User: What chemical problem does this site on a gammaproteobacterial BolA-family transcriptional regulator pose for a nanobody?

Target: MSNSRVERIQATINTALQPDFLDIIDDSQAHAGDPGAQNGAGHYVVSIVSKQFVGCSMVQRHRLVYDALASFMPTEIHALRIKALTPDEKALKA

Starting nanobody: EVQLVESGGGVVQPGRSLRLSCAASGFTLDDSFMHWVRQAPGKGLEWIGNILGPKFRAYNPSLKSLVTISRDDSTNTLYLQMNSLRAEDTAIYYCARVNNLDHIPFGANAEYDSWGKGTLVTVSS

Computed backbone of the complex, before any changes:
Amino acid sequence: MSNSRVERIQATINTALQPDFLDIIDDSQAHAGDPGAQNGAGHYVVSIVSKQFVGCSMVQRHRLVYDALASFMPTEIHALRIKALTPDEKALKA
Amino acid sequence: EVQLVESGGGVVQPGRSLRLSCAASGFTLDDSFMHWVRQAPGKGLEWIGNILGPKFRAYNPSLKSLVTISRDDSTNTLYLQMNSLRAEDTAIYYCARVNNLDHIPFGANAEYDSWGKGTLVTVSS
């Protein structure tokens, strides 16, 4: 079986951050004119809930996601939008 | 007040190395995407690379083997090491900040919210 880029991103995040919830949207069509997109690199929206964000500021949560996905950048991922919550924060927004 | 001041430019011979500095004040480098971008005479902006926090680095693939970005948190200073300089590396070099972490952290299309005035590097015999 071939693994899509989204599947590889999911596997990488699952290993690094062990999320309770993970959703990845490929948003590349909306940004096809960006310089990185000419090599097939994409825009992704990552919605993630993880206990590892407890006690972390929004900046620190972004760092954790960027660190996990560093090997994909800039050639496979050239932009991220990150929605990062703790399990308690997710429960309050439900 | 946010300030970025680049230094270390000048005239260098082809094949030499050069390290540029960017002194930052008004914020901590560790908290923002910091970038190096350059503009050759008569050309558009070309992204060199960026740094975020203790681990994250990304580089323009065409320049990856020639450049290294680092920072010294004790002096709040960003660095660009350039090796094997060529005439085509002649440009004004800028450090720039992106404070919005939610979107495009790469390329000339990033939403840079602060810029230095630049430092000129001329590669010439």

Advisor: The site spans helices, strands and loops, mixing nonpolar side chains with histidines and charged residues. A binder has to cover the greasy parts while offering partners to any polar groups it takes away from water. All structures and binding outcomes here are computed predictions, not experimental measurements. Numbering is sequential along each chain and follows no antibody scheme.

User: Each candidate edits the incumbent, the best nanobody so far. Is binding enhanced by p.Phe33Tyr with p.Phe106Met?

Advisor: No, it is predicted to be diminished. The binder's Phe33, in CDR1, rests against target Tyr66, and its Phe106, in CDR3, against target Met73, Pro74 and His78. The edits add a hydroxyl to one ring and replace the other with a flexible chain. The candidate cannot be placed reliably, and either edit could be responsible.

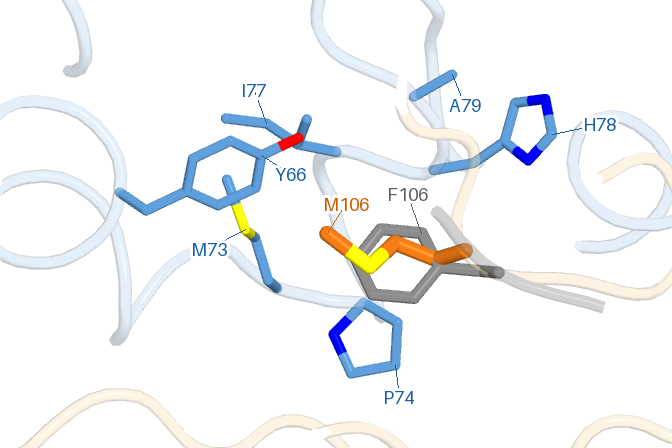
The p.Phe106Met edit, old side chain gray and new orange, with target residues including Met73, Pro74 and His78 in blue. Throughout, dashed lines are the polar contacts of just the one model drawn; a bond that most other predictions lack is treated as absent in the text.

User: Does p.Asp30Tyr with p.Phe56Leu weaken binding?

Advisor: Yes, it is predicted to. Asp30 in CDR1 forms a salt bridge and a backbone hydrogen bond with target Arg63, while Phe56 in CDR2 covers target Tyr66, Ala70 and Met73. A charge and an aromatic surface go at once, and no dependable structure shows which matters.

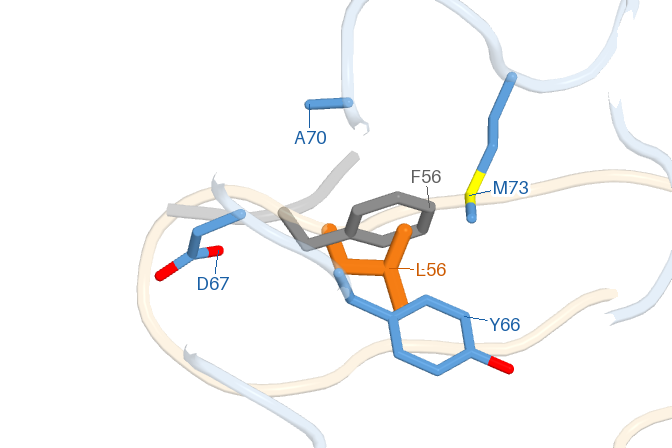
The p.Phe56Leu edit beside target Tyr66, Asp67, Ala70 and Met73.

User: Does p.Asp30Glu with p.Gly53Trp improve binding?

Advisor: No, it makes predicted binding worse. Glutamate keeps the charge facing target Arg63 but lengthens its reach. Gly53 in CDR2 only grazes that arginine, and tryptophan may crowd it or strain the loop. The candidate's placement is uncertain, so the cause stays open.

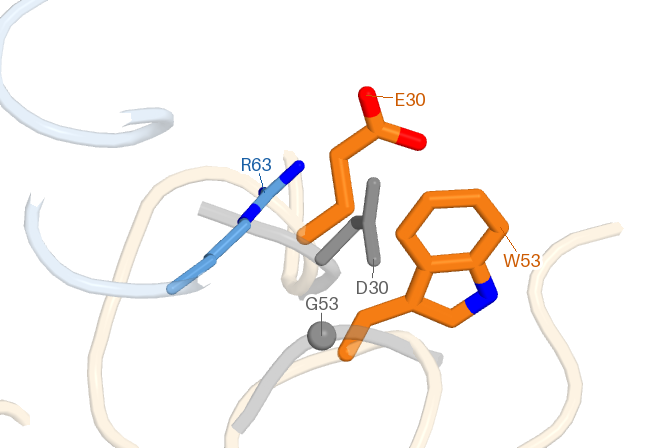
The p.Asp30Glu and p.Gly53Trp edits near target Arg63.

User: Can the p.Phe56Met candidate out-bind the incumbent?

Advisor: No, it is predicted to fall short, and it finds no clear binding position. Methionine is still nonpolar, which suggests that the target patch of Tyr66, Ala70 and Met73 prefers the broad, rigid face of a ring.

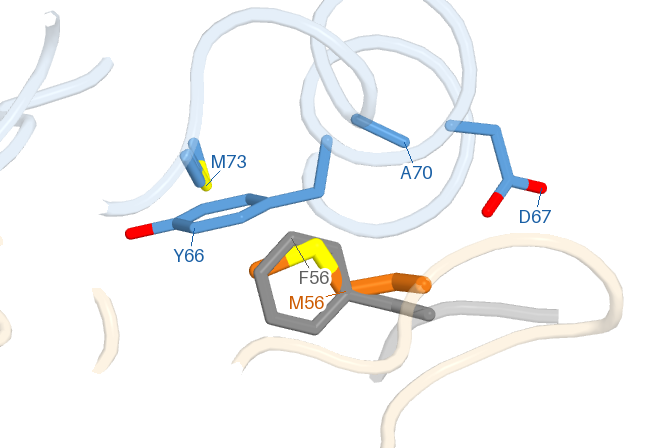
The p.Phe56Met edit with target Tyr66, Asp67, Ala70 and Met73.

User: Is p.Gly53Asp with p.Leu101Asn an upgrade or a downgrade?

Advisor: A predicted downgrade. Leu101 in CDR3 lies against target Val59 and His62, where a polar amide may be costly to bury. Aspartate also restricts the flexible glycine position near target Arg63. The new geometry is unresolved, and the effects cannot be separated.

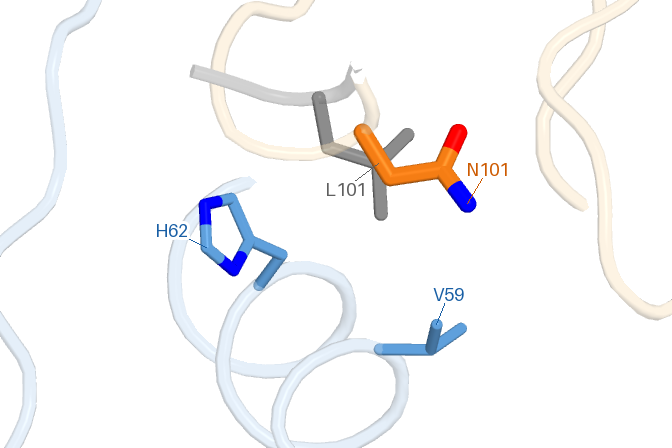
The p.Leu101Asn edit, laid onto the incumbent's pose, with target Val59 and His62.

User: Is binding enhanced by p.Pro105Arg?

Advisor: Yes, it is predicted to be greatly enhanced, and this candidate becomes the incumbent. Pro105 in CDR3 only skims target His78 and Ala79. Arginine lies against Ala79, hydrogen-bonds to target His31 and forms a salt bridge with target Asp34.

Its neighbours gain too. Binder His103 meets target Arg81, and binder Ile104 settles against target Tyr66 while pairing its backbone with target Leu80. Proline restricts the backbone and lacks an amide hydrogen, so removing it may help the loop align with the target's strand.

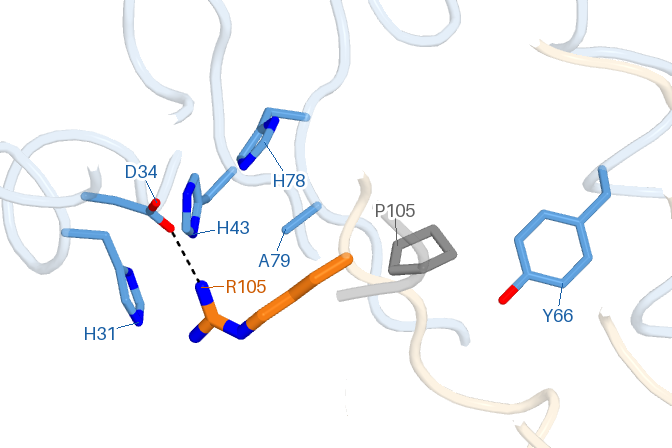
The p.Pro105Arg edit among target His31, Asp34, His78 and Ala79.

User: Does p.Phe106Leu weaken binding?

Advisor: Yes, in the predictions it does. Binder Phe106 now covers target Met73, Pro74, Ile77 and His78. Leucine keeps Pro74 and the backbone pairing with His78, but loses Met73, Ile77 and a further hydrogen bond to His78. It seems too small for the patch, and a contact gained between binder Asn109 and target Pro35 does not compensate.

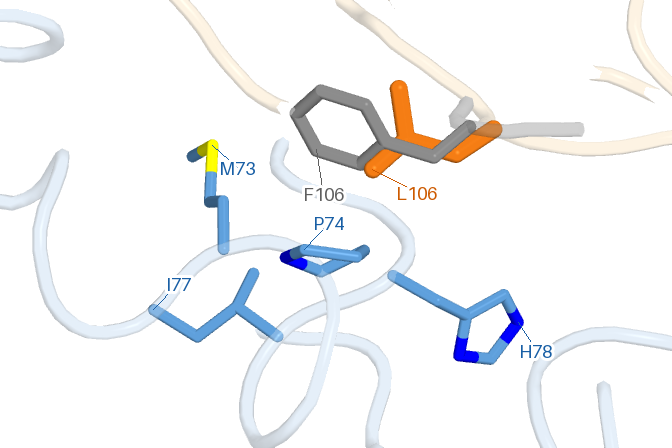
The p.Phe106Leu edit with target Met73, Pro74, Ile77 and His78.

User: Does p.Asp102Glu improve binding?

Advisor: Yes, predicted binding improves, and the edit is carried forward. Either residue at this CDR3 position pairs its backbone with target Ile82, but glutamate also leans on target His62. The extra methylene probably supplies that reach while preserving the charge.

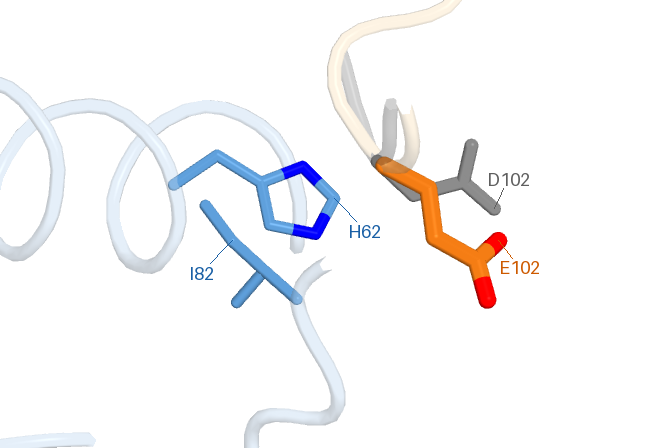
The p.Asp102Glu edit beside target His62 and Ile82.

User: Can p.Glu102Phe out-bind the new incumbent?

Advisor: No, it is expected to fall short. Phenylalanine retains the contacts with target His62 and Ile82 and adds target Met58, while binder Ile104 gains packing against target Leu80. These contacts do not explain the loss. The position may prefer an acid of suitable length to extra nonpolar surface.

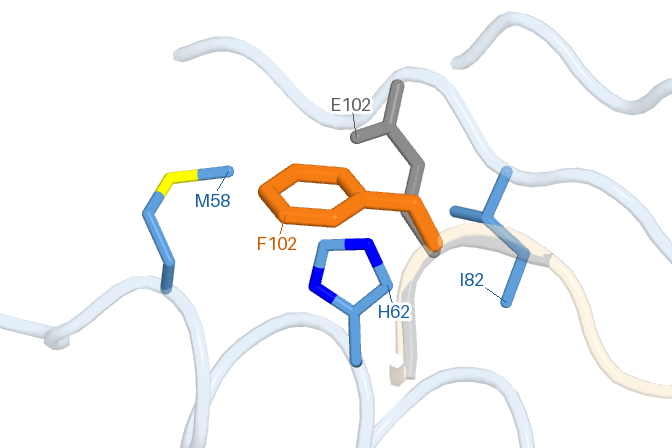
The p.Glu102Phe edit with target Met58, His62 and Ile82.

User: Is p.Phe106Tyr an upgrade or a downgrade?

Advisor: A large predicted downgrade. Tyrosine still covers target Met73, Pro74 and His78 and keeps the backbone pairing, though a further hydrogen bond to His78 disappears. That is little visible change for such a drop. The hydroxyl may be poorly accommodated, which, taken with the leucine result, suggests a need for a plain aromatic ring.

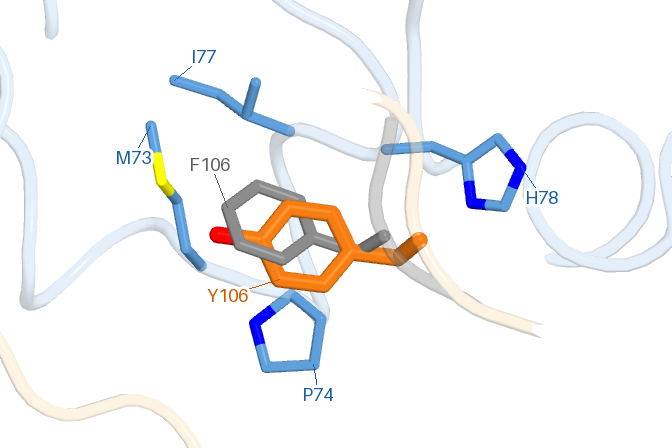
The p.Phe106Tyr edit beside target Met73, Pro74, Ile77 and His78.

User: Is binding enhanced by p.Ala58Leu with p.Leu101Asp?

Advisor: No, it is predicted to be sharply diminished, with no trustworthy placement. Ala58 in CDR2 just reaches target Met73 and Pro74. Binder Leu101 covers target Val59 and His62, and its backbone hydrogen-bonds to target Tyr66. Bulk at the first position or buried charge at the second could be the cause.

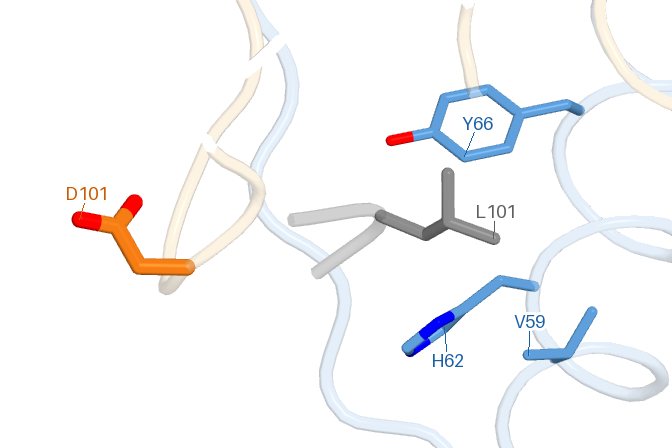
The p.Leu101Asp edit, laid onto the incumbent's pose, with target Val59, His62 and Tyr66.

User: Does p.Lys55Arg weaken binding?

Advisor: No, predicted binding looks unaffected, and the incumbent stays. Lys55 in CDR2 already touches target Asp67, and arginine adds a salt bridge to it. The attraction may be offset by the cost of drawing both charges out of water.

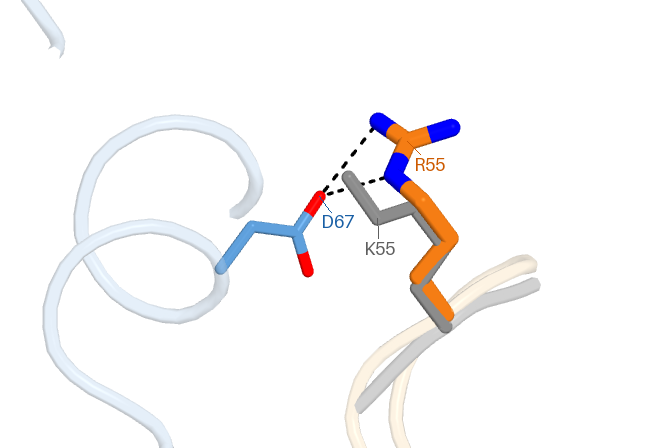
The p.Lys55Arg edit next to target Asp67.

User: Does p.Asp30Ser improve binding?

Advisor: No, it is roughly neutral in the predictions and is not kept. Serine gives up the salt bridge and backbone hydrogen bond to target Arg63, leaving only a glancing contact. Meanwhile binder Asp31 meets target Val59 and binder Pro54 meets Arg63, which may compensate. The charge on Asp30 appears dispensable.

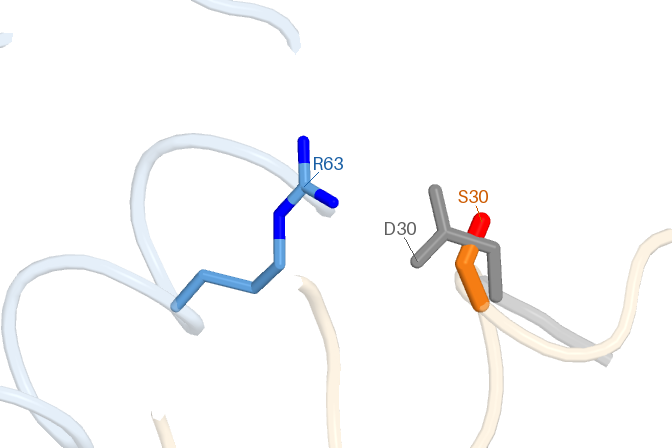
The p.Asp30Ser edit next to target Arg63.

User: Can p.Ala58Phe out-bind the incumbent?

Advisor: No, it is predicted to fall far short. Alanine's light contact with target Met73 and Pro74 need not mean that there is space to fill. A ring probably crowds this target loop, although the candidate has no reliable structure to confirm it.

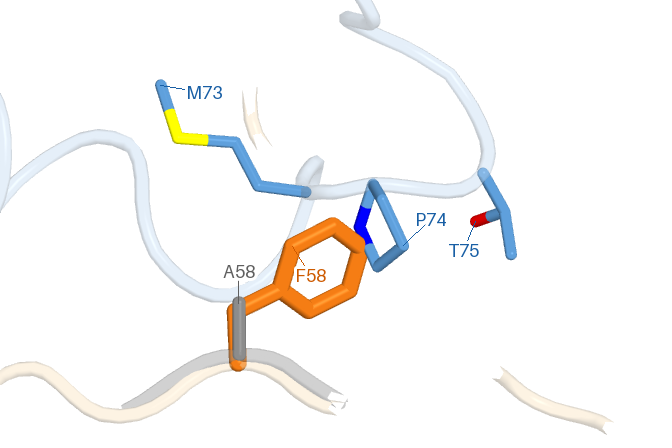
The p.Ala58Phe edit, laid onto the incumbent's pose, with target Met73, Pro74 and Thr75.

User: Is p.Lys55Arg with p.Asn109Asp an upgrade or a downgrade?

Advisor: A predicted upgrade, and both edits join the incumbent. Binder Arg55 again forms a salt bridge with target Asp67. In CDR3, Asn109 has no persistent partner on the target, whereas aspartate hydrogen-bonds to target His78. Framework Pro61 also gains contact with target Pro74. Since p.Lys55Arg alone is neutral, the gain plausibly comes from Asp109, a stronger hydrogen-bond acceptor, or from the combination.

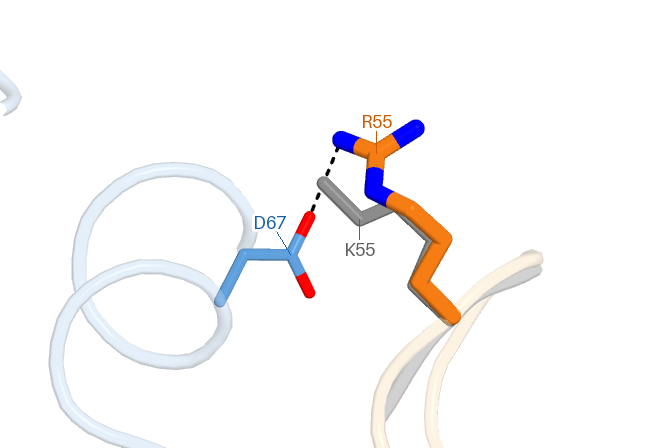
The p.Lys55Arg edit of this pair, with target Asp67.

User: Is binding enhanced by p.Tyr59Val with p.Glu102Leu?

Advisor: No, it is predicted to be greatly diminished. At CDR2 position 59, tyrosine and valine both merely brush target Pro74. Binder Leu102 keeps the backbone pairing with target Ile82 and touches target His62, which glutamate does not steadily do in this incumbent. The contacts leave the drop unexplained. Losing the acid may matter, as may losing the tyrosine's support within the nanobody.

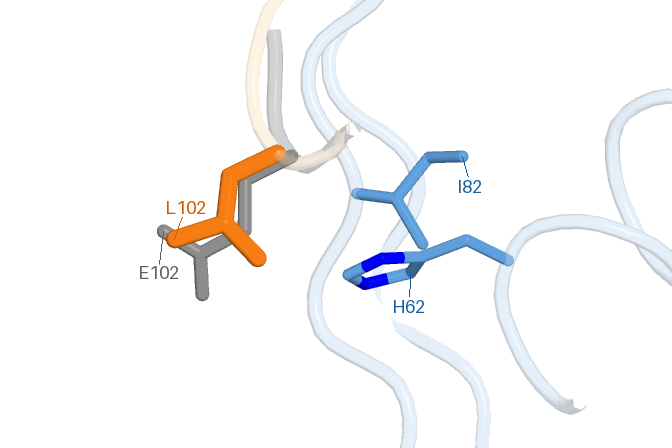
The p.Glu102Leu edit beside target His62 and Ile82.

User: Does p.Leu52Tyr weaken binding?

Advisor: Yes, it is expected to. Leu52 in CDR2 sits against target Arg63 and Tyr66. Tyrosine keeps both, adds target His62 and hydrogen-bonds to the backbone of target Val59, while binder Arg105 gains contact with target Ala79. Nothing there accounts for the loss, though fitting the larger, more polar side chain may carry a hidden cost.

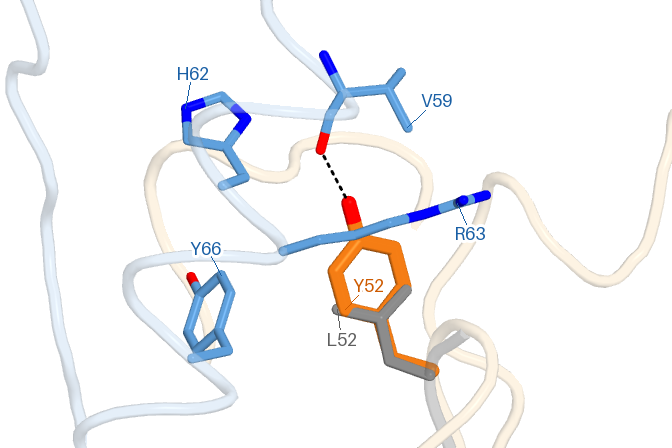
The p.Leu52Tyr edit among target Val59, His62, Arg63 and Tyr66.

User: Does the reversion p.Arg105Pro improve binding?

Advisor: No, it makes predicted binding far worse. In this incumbent, Arg105 makes only faint contact with target His31, Asp34, His43, His78 and Ala79, and proline just brushes His78. The clearer losses are next door: binder Glu102 loses its backbone bond to target Ile82, binder His103 leaves target Arg81, and binder Ile104 leaves target Tyr66. This suggests that the position matters more through loop shape than through a lasting salt bridge.

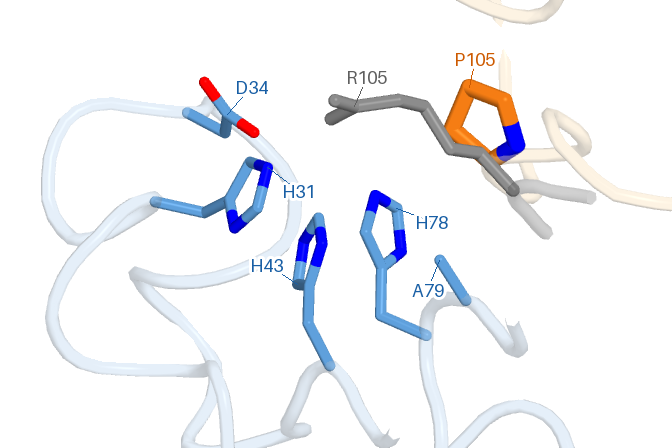
The p.Arg105Pro edit with target His31, Asp34, His43, His78 and Ala79.

User: Can p.Phe33Leu out-bind the incumbent?

Advisor: No, its computed binding falls far short. Binder Phe33 rests against target Tyr66, whereas leucine holds no lasting contact with the target. It probably lacks the reach and flat face needed to meet that ring.

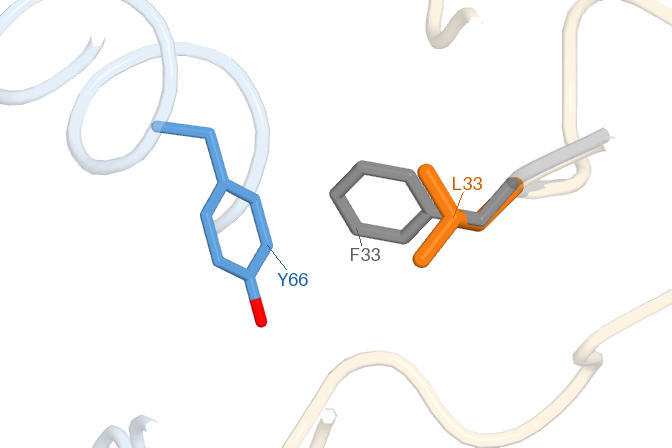
The p.Phe33Leu edit next to target Tyr66.

User: Which design is best overall?

Advisor: The incumbent carrying p.Lys55Arg, p.Asp102Glu, p.Pro105Arg and p.Asn109Asp. It is predicted to bind far better than the starting nanobody, and its interface is modelled with confidence.

Final nanobody: EVQLVESGGGVVQPGRSLRLSCAASGFTLDDSFMHWVRQAPGKGLEWIGNILGPRFRAYNPSLKSLVTISRDDSTNTLYLQMNSLRAEDTAIYYCARVNNLEHIRFGADAEYDSWGKGTLVTVSS

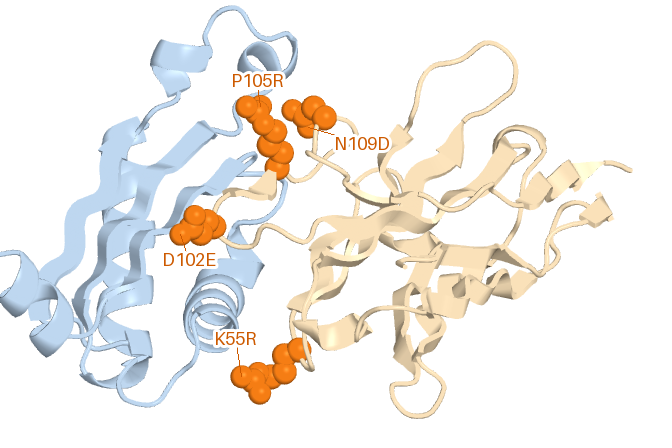
The whole final complex, target pale blue and binder pale orange, with side chains that differ from the start as orange spheres.

User: What does this target want from a binder?

Advisor: The predictions favor a CDR3 that pairs backbone to backbone with the target, with binder positions 102, 104 and 106 meeting target Ile82, Leu80 and His78. Within that loop they favor arginine over proline at 105, and glutamate over aspartate or phenylalanine at 102.

They also favor phenylalanine at binder positions 33, 56 and 106, covering the target surface around Tyr66, Met73 and Pro74. Leucine suits binder position 52 and a small alanine suits 58. Leucine looks suitable at 101 too, although its replacements come only in paired edits. Among polar contacts, binder Asp109 facing target His78 is favored together with binder Arg55 facing target Asp67. Binder Asp31 keeps a salt bridge to target Arg63, while position 30 tolerates serine.

The changes to avoid, on these predictions, are proline at binder position 105, a hydroxyl on the ring at 106, aromatic bulk at 52 or 58, and flexible chains in place of the interface phenylalanines. An added contact or salt bridge does not by itself mean better predicted binding.